Researcher: A lysine stands on one strand of our target, a TIGR04076 family protein from a Candidatus Heimdallarchaeota archaeon. The target sequence is: MDDYKMTKIKVAVNEIKGKCDNGMEVGDHFIIHDGKISIPDGKSICIWTLNGMLPMFPFLLEKKALPKDHWVTEATTYTCPSRKVVFSYTYIDE

The starting nanobody, numbered sequentially along its chain, is: QVQLVESGGGSVQAGGSLRLSCAASGRTSSIFIMAWFRQAPGKERENVAVIDLFDGDTYYAESVKGRFTISRDNAKNTVYLQMNSLKPEDTAVYYCAAVRGYILYPTDERYYDYWGQGTQVTVSS

Backbone model:
């Protein structure tokens, strides 16, 4: 029975202002899905970024359960604590 | 600033194959996402396939999964759509689209800034 799909979101570096202290580069990404984070082989996530994003992940993944006008439904980016790295969210429909 | 040119369209009988090409020129360094859309007569334009040019990740409409393959040749700034097992329902004008950076919904045509003029694909029974 495949009557439900889990939301999958690619979280990717879209822009870097200057140089990221932890070596993030444009195009670096990870996937959030099924209550998990998946990272491409040989890549790392900046822990300062992850710490700031984690509270949002359940809401991004369960967007359909939120009120239509909820501020989370309009979230498109996350800027890291250093203000140098901008991540974009991309919803991947299966 | 970015021009997209599709080629490879034409007529084929059901069950046949075609390969579409989309060559990008101009300031392409920040183009992260390219996609194919199609519009059949009397229908709204719909997403067919998406490719992330950084990591090669791909995405397909359910109606074409297993039959169509999107791929890239970064050296030529070109993406391809290999269409196998074609059906009359695949008859449409196929459009190549591109956008700078990452976007929230890659299947939503409203996010794409650059479009080709389209190439006709006709599949006869």
């Amino acid at each position: 029975m495949d009557d439900y799909k889990m939301t999958k979101i690619k979280v990717a570096v879209n822009e870097i202002k200057g140089k990221c202290d932890n070596g993030m580069e444009v195009g670096d990404h990870f996937i959030i899905h099924d209550g998990k984070i998946s990272i491409p082989d040989g890549k790392s996530i900046c822990i300062w970024t992850l710490n700031g994003m984690l509270p949002m992940f359940p809401f991004l993944l369960e967007k359909k359960a939120l009120p239509k006008d909820h501020w989370v439904t309009e979230a498109t980016t996350y800027t890291c604590p250093s203000r140098k790295v901008v991540f974009s969210y991309t919803y991947i429909d299966e | 600033q970015v021009q997209l040119v599709e080629s490879g369209g034409g007529s084929v009988q059901a069950g046949g194959s075609l390969r579409l090409s989309c060559a990008a020129s101009g300031r392409t360094s920040s183009i992260f996402i390219m996609a194919w859309f199609r519009q059949a007569p009397g229908k709204e334009r719909e997403n067919v396939a998406v490719i992330d040019l950084f990591d090669g990740d791909t995405y397909y409409a359910e109606s074409v999964k297993g039959r169509f393959t999107i791929s890239r040749d970064n050296a030529k700034n070109t993406v391809y759509l290999q269409m196998n097992s074609l059906k009359p329902e695949d008859t449409a004008v196929y459009y190549c689209a591109a956008v700078r950076g990452y976007i929230l919904y890659p299947t939503d045509e409203r996010y794409y800034d650059y479009w080709g003029q389209g190439t006709q694909v006709t599949v006869s029974s």

Modeller: However plausible they look, all the structures and binding effects here are computed, not measured.

Researcher: How should Y102I, in the binder's CDR3, rank against the starting design?

Modeller: Below it, by prediction. Neither design settles into a reliable pose, so contacts cannot explain the difference. Y102 stays.

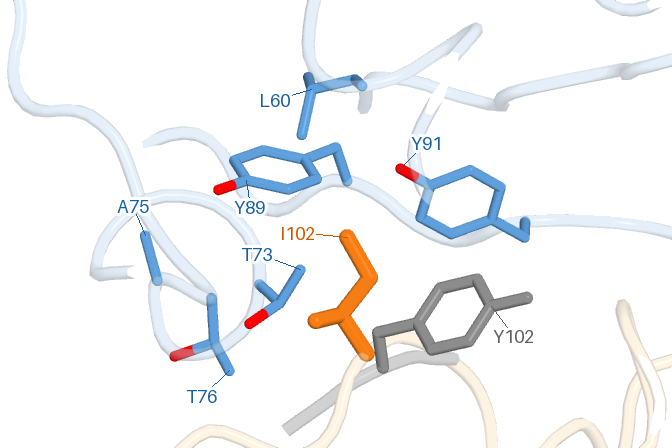
Y102I in overlay near target Y89 and Y91, with the old side chain gray, the new one orange and target residues blue. In every panel, a dashed line is a polar contact in that particular model; some don't hold up in repeat predictions, and the text doesn't count them.

Researcher: Is P106L, also in CDR3, a stronger or weaker binder than the start?

Modeller: Stronger in the model, making it the running best. A credible pose emerges, with L106 against the target's T90. Leucine offers a larger nonpolar side chain and a backbone NH that proline lacks, and either may help beside a strand.

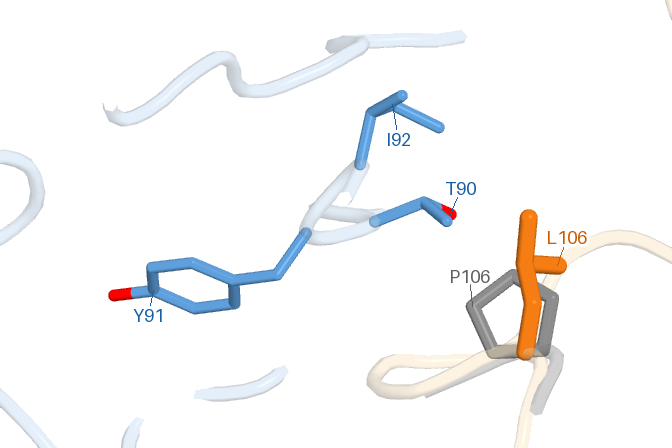
P106L with target T90, Y91 and I92.

Researcher: Does adding T107W next door leave less affinity?

Modeller: No, it is predicted to hold far more, and is carried forward. T107 has no lasting contact, whereas W107 lies against target D93 and E94, hydrogen-bonds to the backbone of I92, and pairs backbones with E94. The broad indole probably anchors the loop. Elsewhere, binder F32, F54 and D55 pick up target N14, V26 and H29 respectively, while binder Y102 leaves target K10.

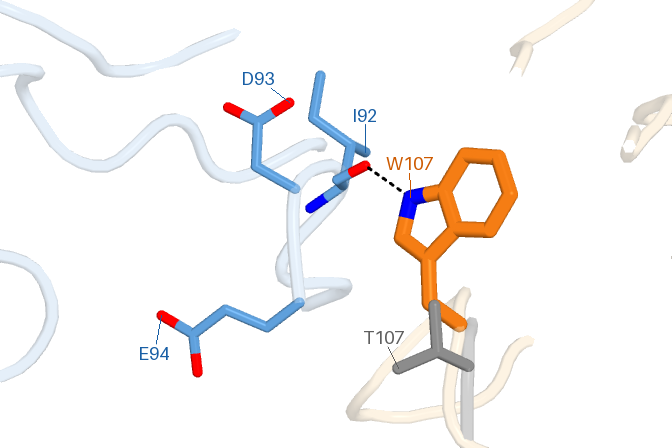
T107W with target I92, D93 and E94.

Researcher: Where does F32Y in CDR1, together with V99A in CDR3, rank?

Modeller: Above the running best in the prediction, so both mutations stay. Y32 keeps the phenylalanine's packing on target N14 and V26 and adds a hydrogen bond to N14's backbone. Position 99 makes no sustained contact either way. The new hydroxyl is a plausible cause, but neither mutation is tested alone.

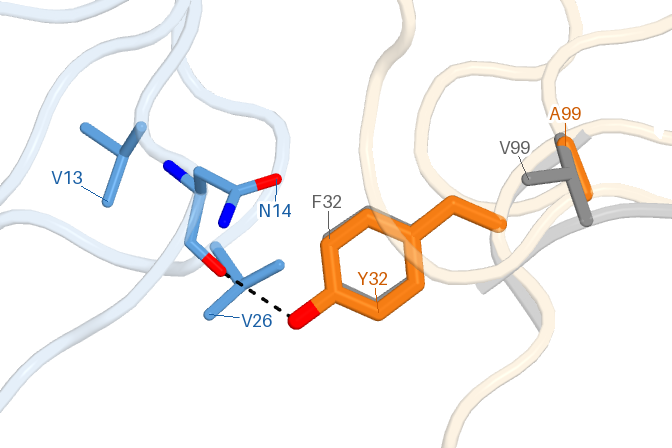
F32Y and V99A with target V13, N14 and V26.

Researcher: Is D55K, in CDR2, stronger or weaker?

Modeller: Predicted to be far weaker, with no dependable pose. D55 forms a salt bridge with target K10 and both hydrogen-bonds to and rests against H29. Reversing its charge likely replaces attraction to K10 with repulsion.

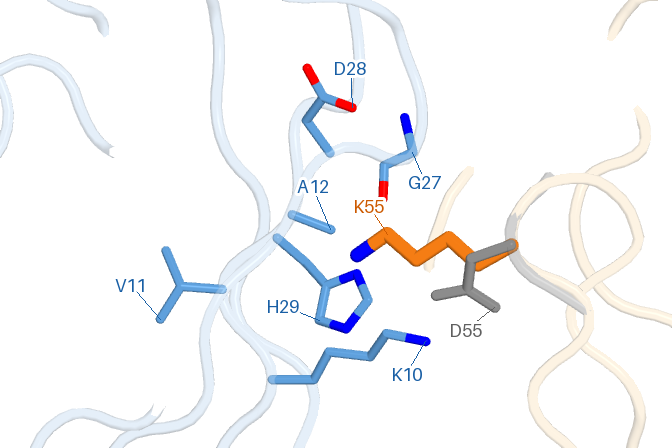
D55K in overlay with target K10 and H29.

Researcher: Does Y59L, in CDR2, retain less affinity?

Modeller: Yes, less is expected. Y59 hydrogen-bonds to target K10 and leans on I92. Leucine keeps the I92 contact but has no polar group, so the missing bond probably accounts for the drop.

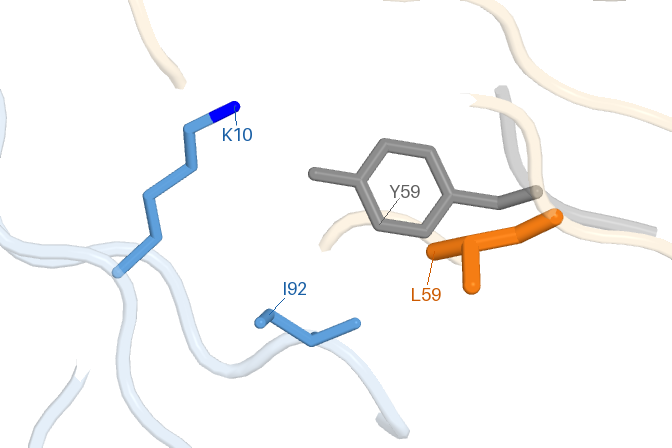
Y59L with target K10 and I92.

Researcher: How should F54L, in the same loop, be ranked?

Modeller: About level with the running best, as computed. Both side chains cover target V26 and G27, suggesting that this nonpolar patch does not require a ring. F54 remains.

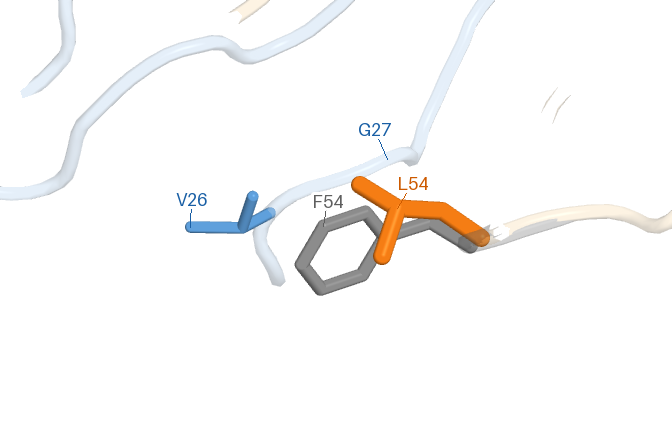
F54L with target V26 and G27.

Researcher: Is F54Y combined with Y102A stronger or weaker?

Modeller: Much weaker by prediction, and the pose becomes uncertain. In the running best, F54 covers target V26 and G27, while Y102 spans A12, V13, N14 and G27 and hydrogen-bonds through its backbone to N14. Alanine could not fill that space, although this trial cannot separate the two mutations.

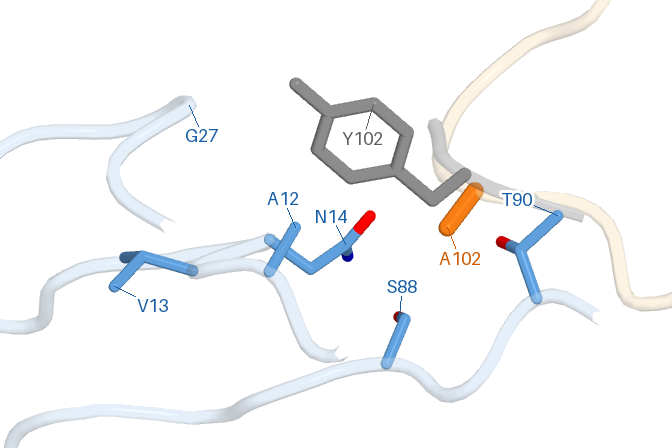
Y102A in overlay with target A12, V13, N14 and G27.

Researcher: Does Y102L alone retain less affinity?

Modeller: Yes, far less in the model. Leucine touches target A12, N14 and S88, but loses V13, G27 and the hydrogen bond. Binder F54 also slips off G27. Nonpolar bulk apparently cannot substitute for tyrosine's reach and flat shape.

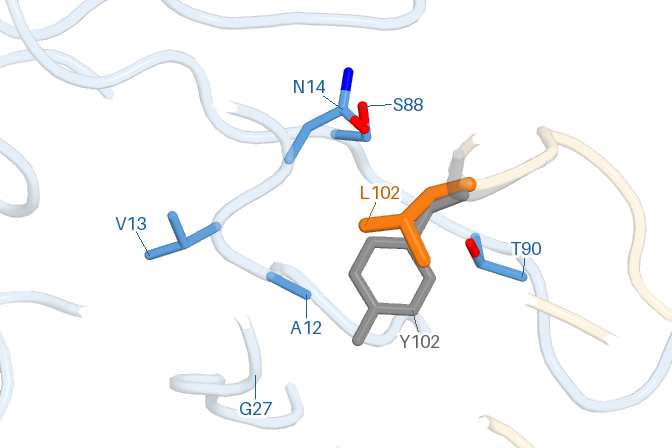
Y102L with target A12, V13, N14, G27 and S88.

Researcher: Where does Y102G rank?

Modeller: Far below the running best, by prediction. Glycine only grazes target N14 and S88. Binder Y32 also loses target V26, and binder Y105 loses its hydrogen bond to target K63, so the tyrosine at 102 may brace other parts of the interface.

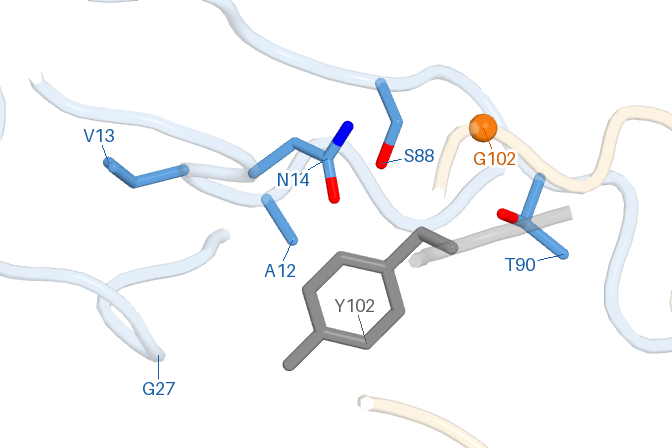
Y102G with target A12, V13, N14 and S88.

Researcher: Is F54W stronger or weaker?

Modeller: Neither, it is modelled about on par. Tryptophan meets the same target residues, V26 and G27, and its larger ring finds no new partner. The running best is unchanged.

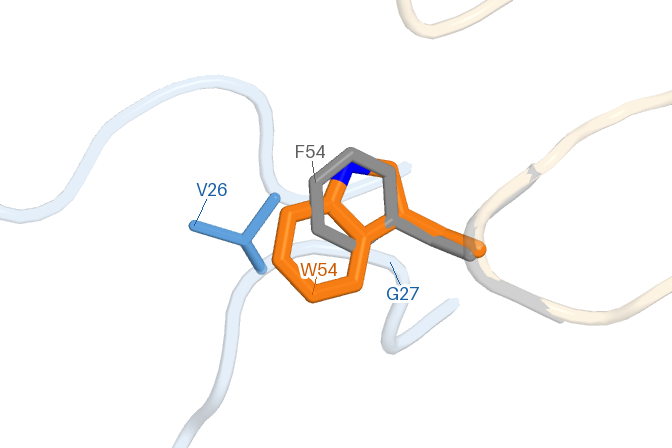
F54W with target V26 and G27.

Researcher: Does Y59S retain less affinity?

Modeller: Yes, it is predicted to retain less. Serine makes no bond to target K10 and only brushes I92. It has a hydroxyl, but presumably lacks the length to put it where tyrosine does.

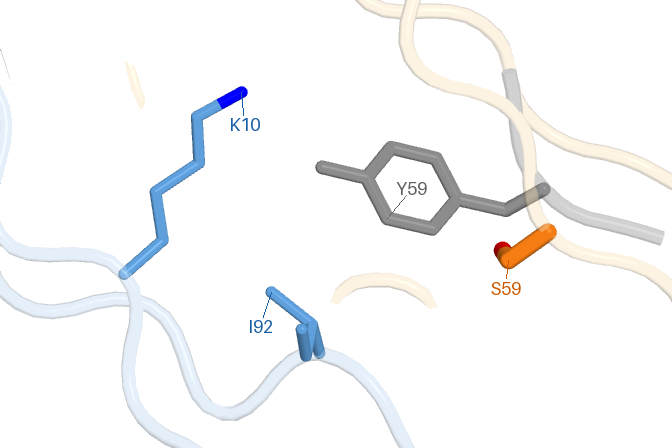
Y59S with target K10 and I92.

Researcher: How should F54L with Y102R be ranked?

Modeller: Below the running best, as computed. L54 keeps only target G27. R102 trades tyrosine's contacts for packing on A12 and S88, bringing positive charge close to K10, and binder Y32 stops packing on N14. Since F54L alone is about neutral, the arginine is the likelier cause.

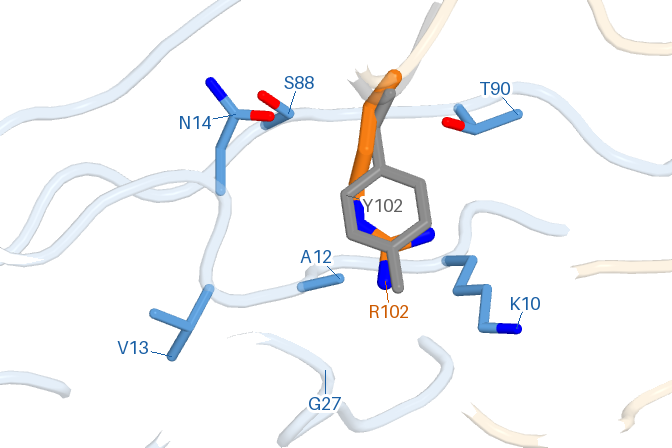
Y102R with target K10, A12, N14 and S88.

Researcher: Is F54Y with G101V, in CDR3, stronger or weaker?

Modeller: Weaker in the prediction. Y54 still covers target V26 and G27, and valine, like glycine, just skims N14, so the contacts do not explain it. The loop may need glycine's flexibility, but neither mutation is isolated.

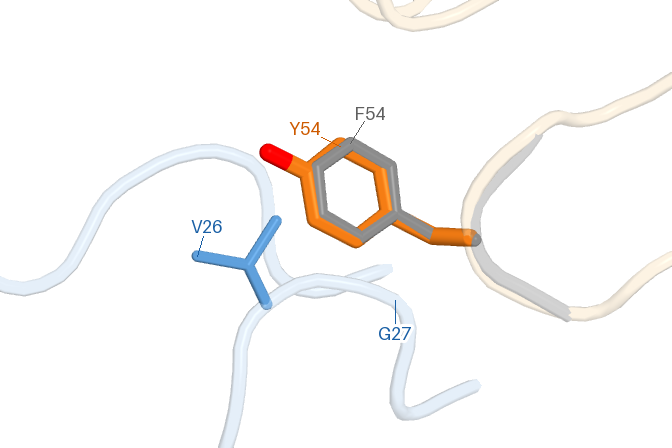
F54Y with target V26 and G27.

Researcher: Does F54W with I103Q, in CDR3, retain less affinity?

Modeller: Yes, far less is expected, and no trustworthy pose remains. F54W alone keeps the V26 and G27 contacts and is about neutral, which points to I103Q. I103 hydrogen-bonds to target T90 through its backbone, which glutamine could also do, so perhaps the branched side chain helps shape the loop.

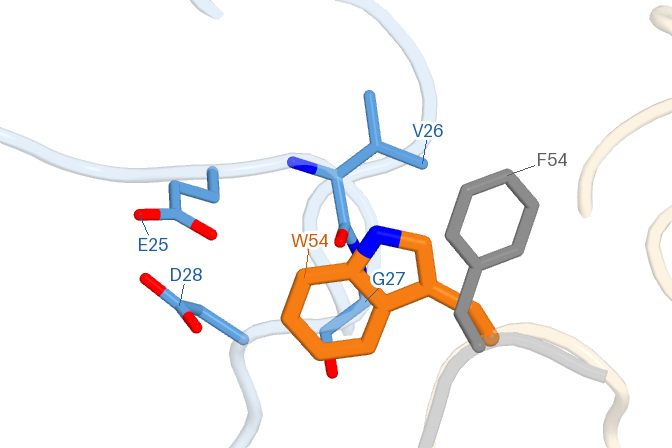
F54W in overlay with target V26 and G27.

Researcher: Where does D52L, in CDR2, rank?

Modeller: Far below the running best by prediction, without a convincing pose. D52 forms another salt bridge to target K10. Leucine removes it and would put a nonpolar group beside that charge, which probably explains the loss.

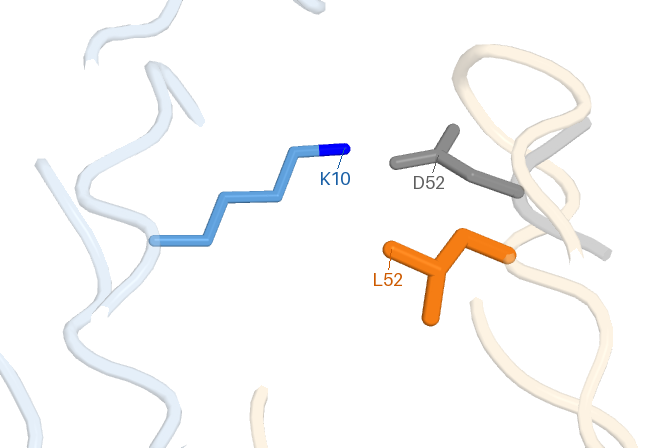
D52L with target K10.

Researcher: Which design is best overall?

Modeller: The one carrying F32Y, V99A, P106L and T107W. It is predicted to bind far better than the start, with moderate confidence in its interface. Its sequence is: QVQLVESGGGSVQAGGSLRLSCAASGRTSSIYIMAWFRQAPGKERENVAVIDLFDGDTYYAESVKGRFTISRDNAKNTVYLQMNSLKPEDTAVYYCAAARGYILYLWDERYYDYWGQGTQVTVSS

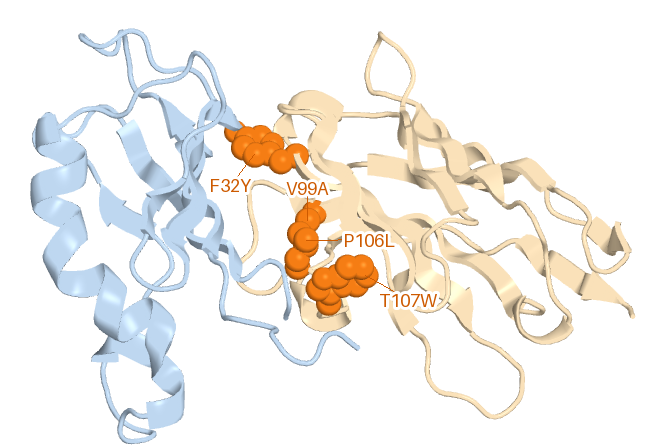
The final complex, target pale blue and binder pale orange, with side chains that differ from the start as orange spheres.

Researcher: What does this target want from a binder?

Modeller: The predictions favor surrounding target K10 with acidic and hydrogen-bonding partners: binder D52, D55 and Y59, plus D57, whose salt bridge is untested. They favor tyrosine at binder 102 across target A12 to N14, supported by Y32, and a hydrophobic residue at 54 over V26, where phenylalanine, leucine and tryptophan fare alike.

They also favor CDR3 running along target T90 to E94. Binder I103 bonds to T90, L104 and L106 pair backbones with Y91, Y105 reaches K63, and the large W107 covers D93 and E94. They argue against positive charge near K10, giving up the aspartates at 52 or 55, shortening Y59 or replacing Y102, and suggest caution in changing G101 or I103.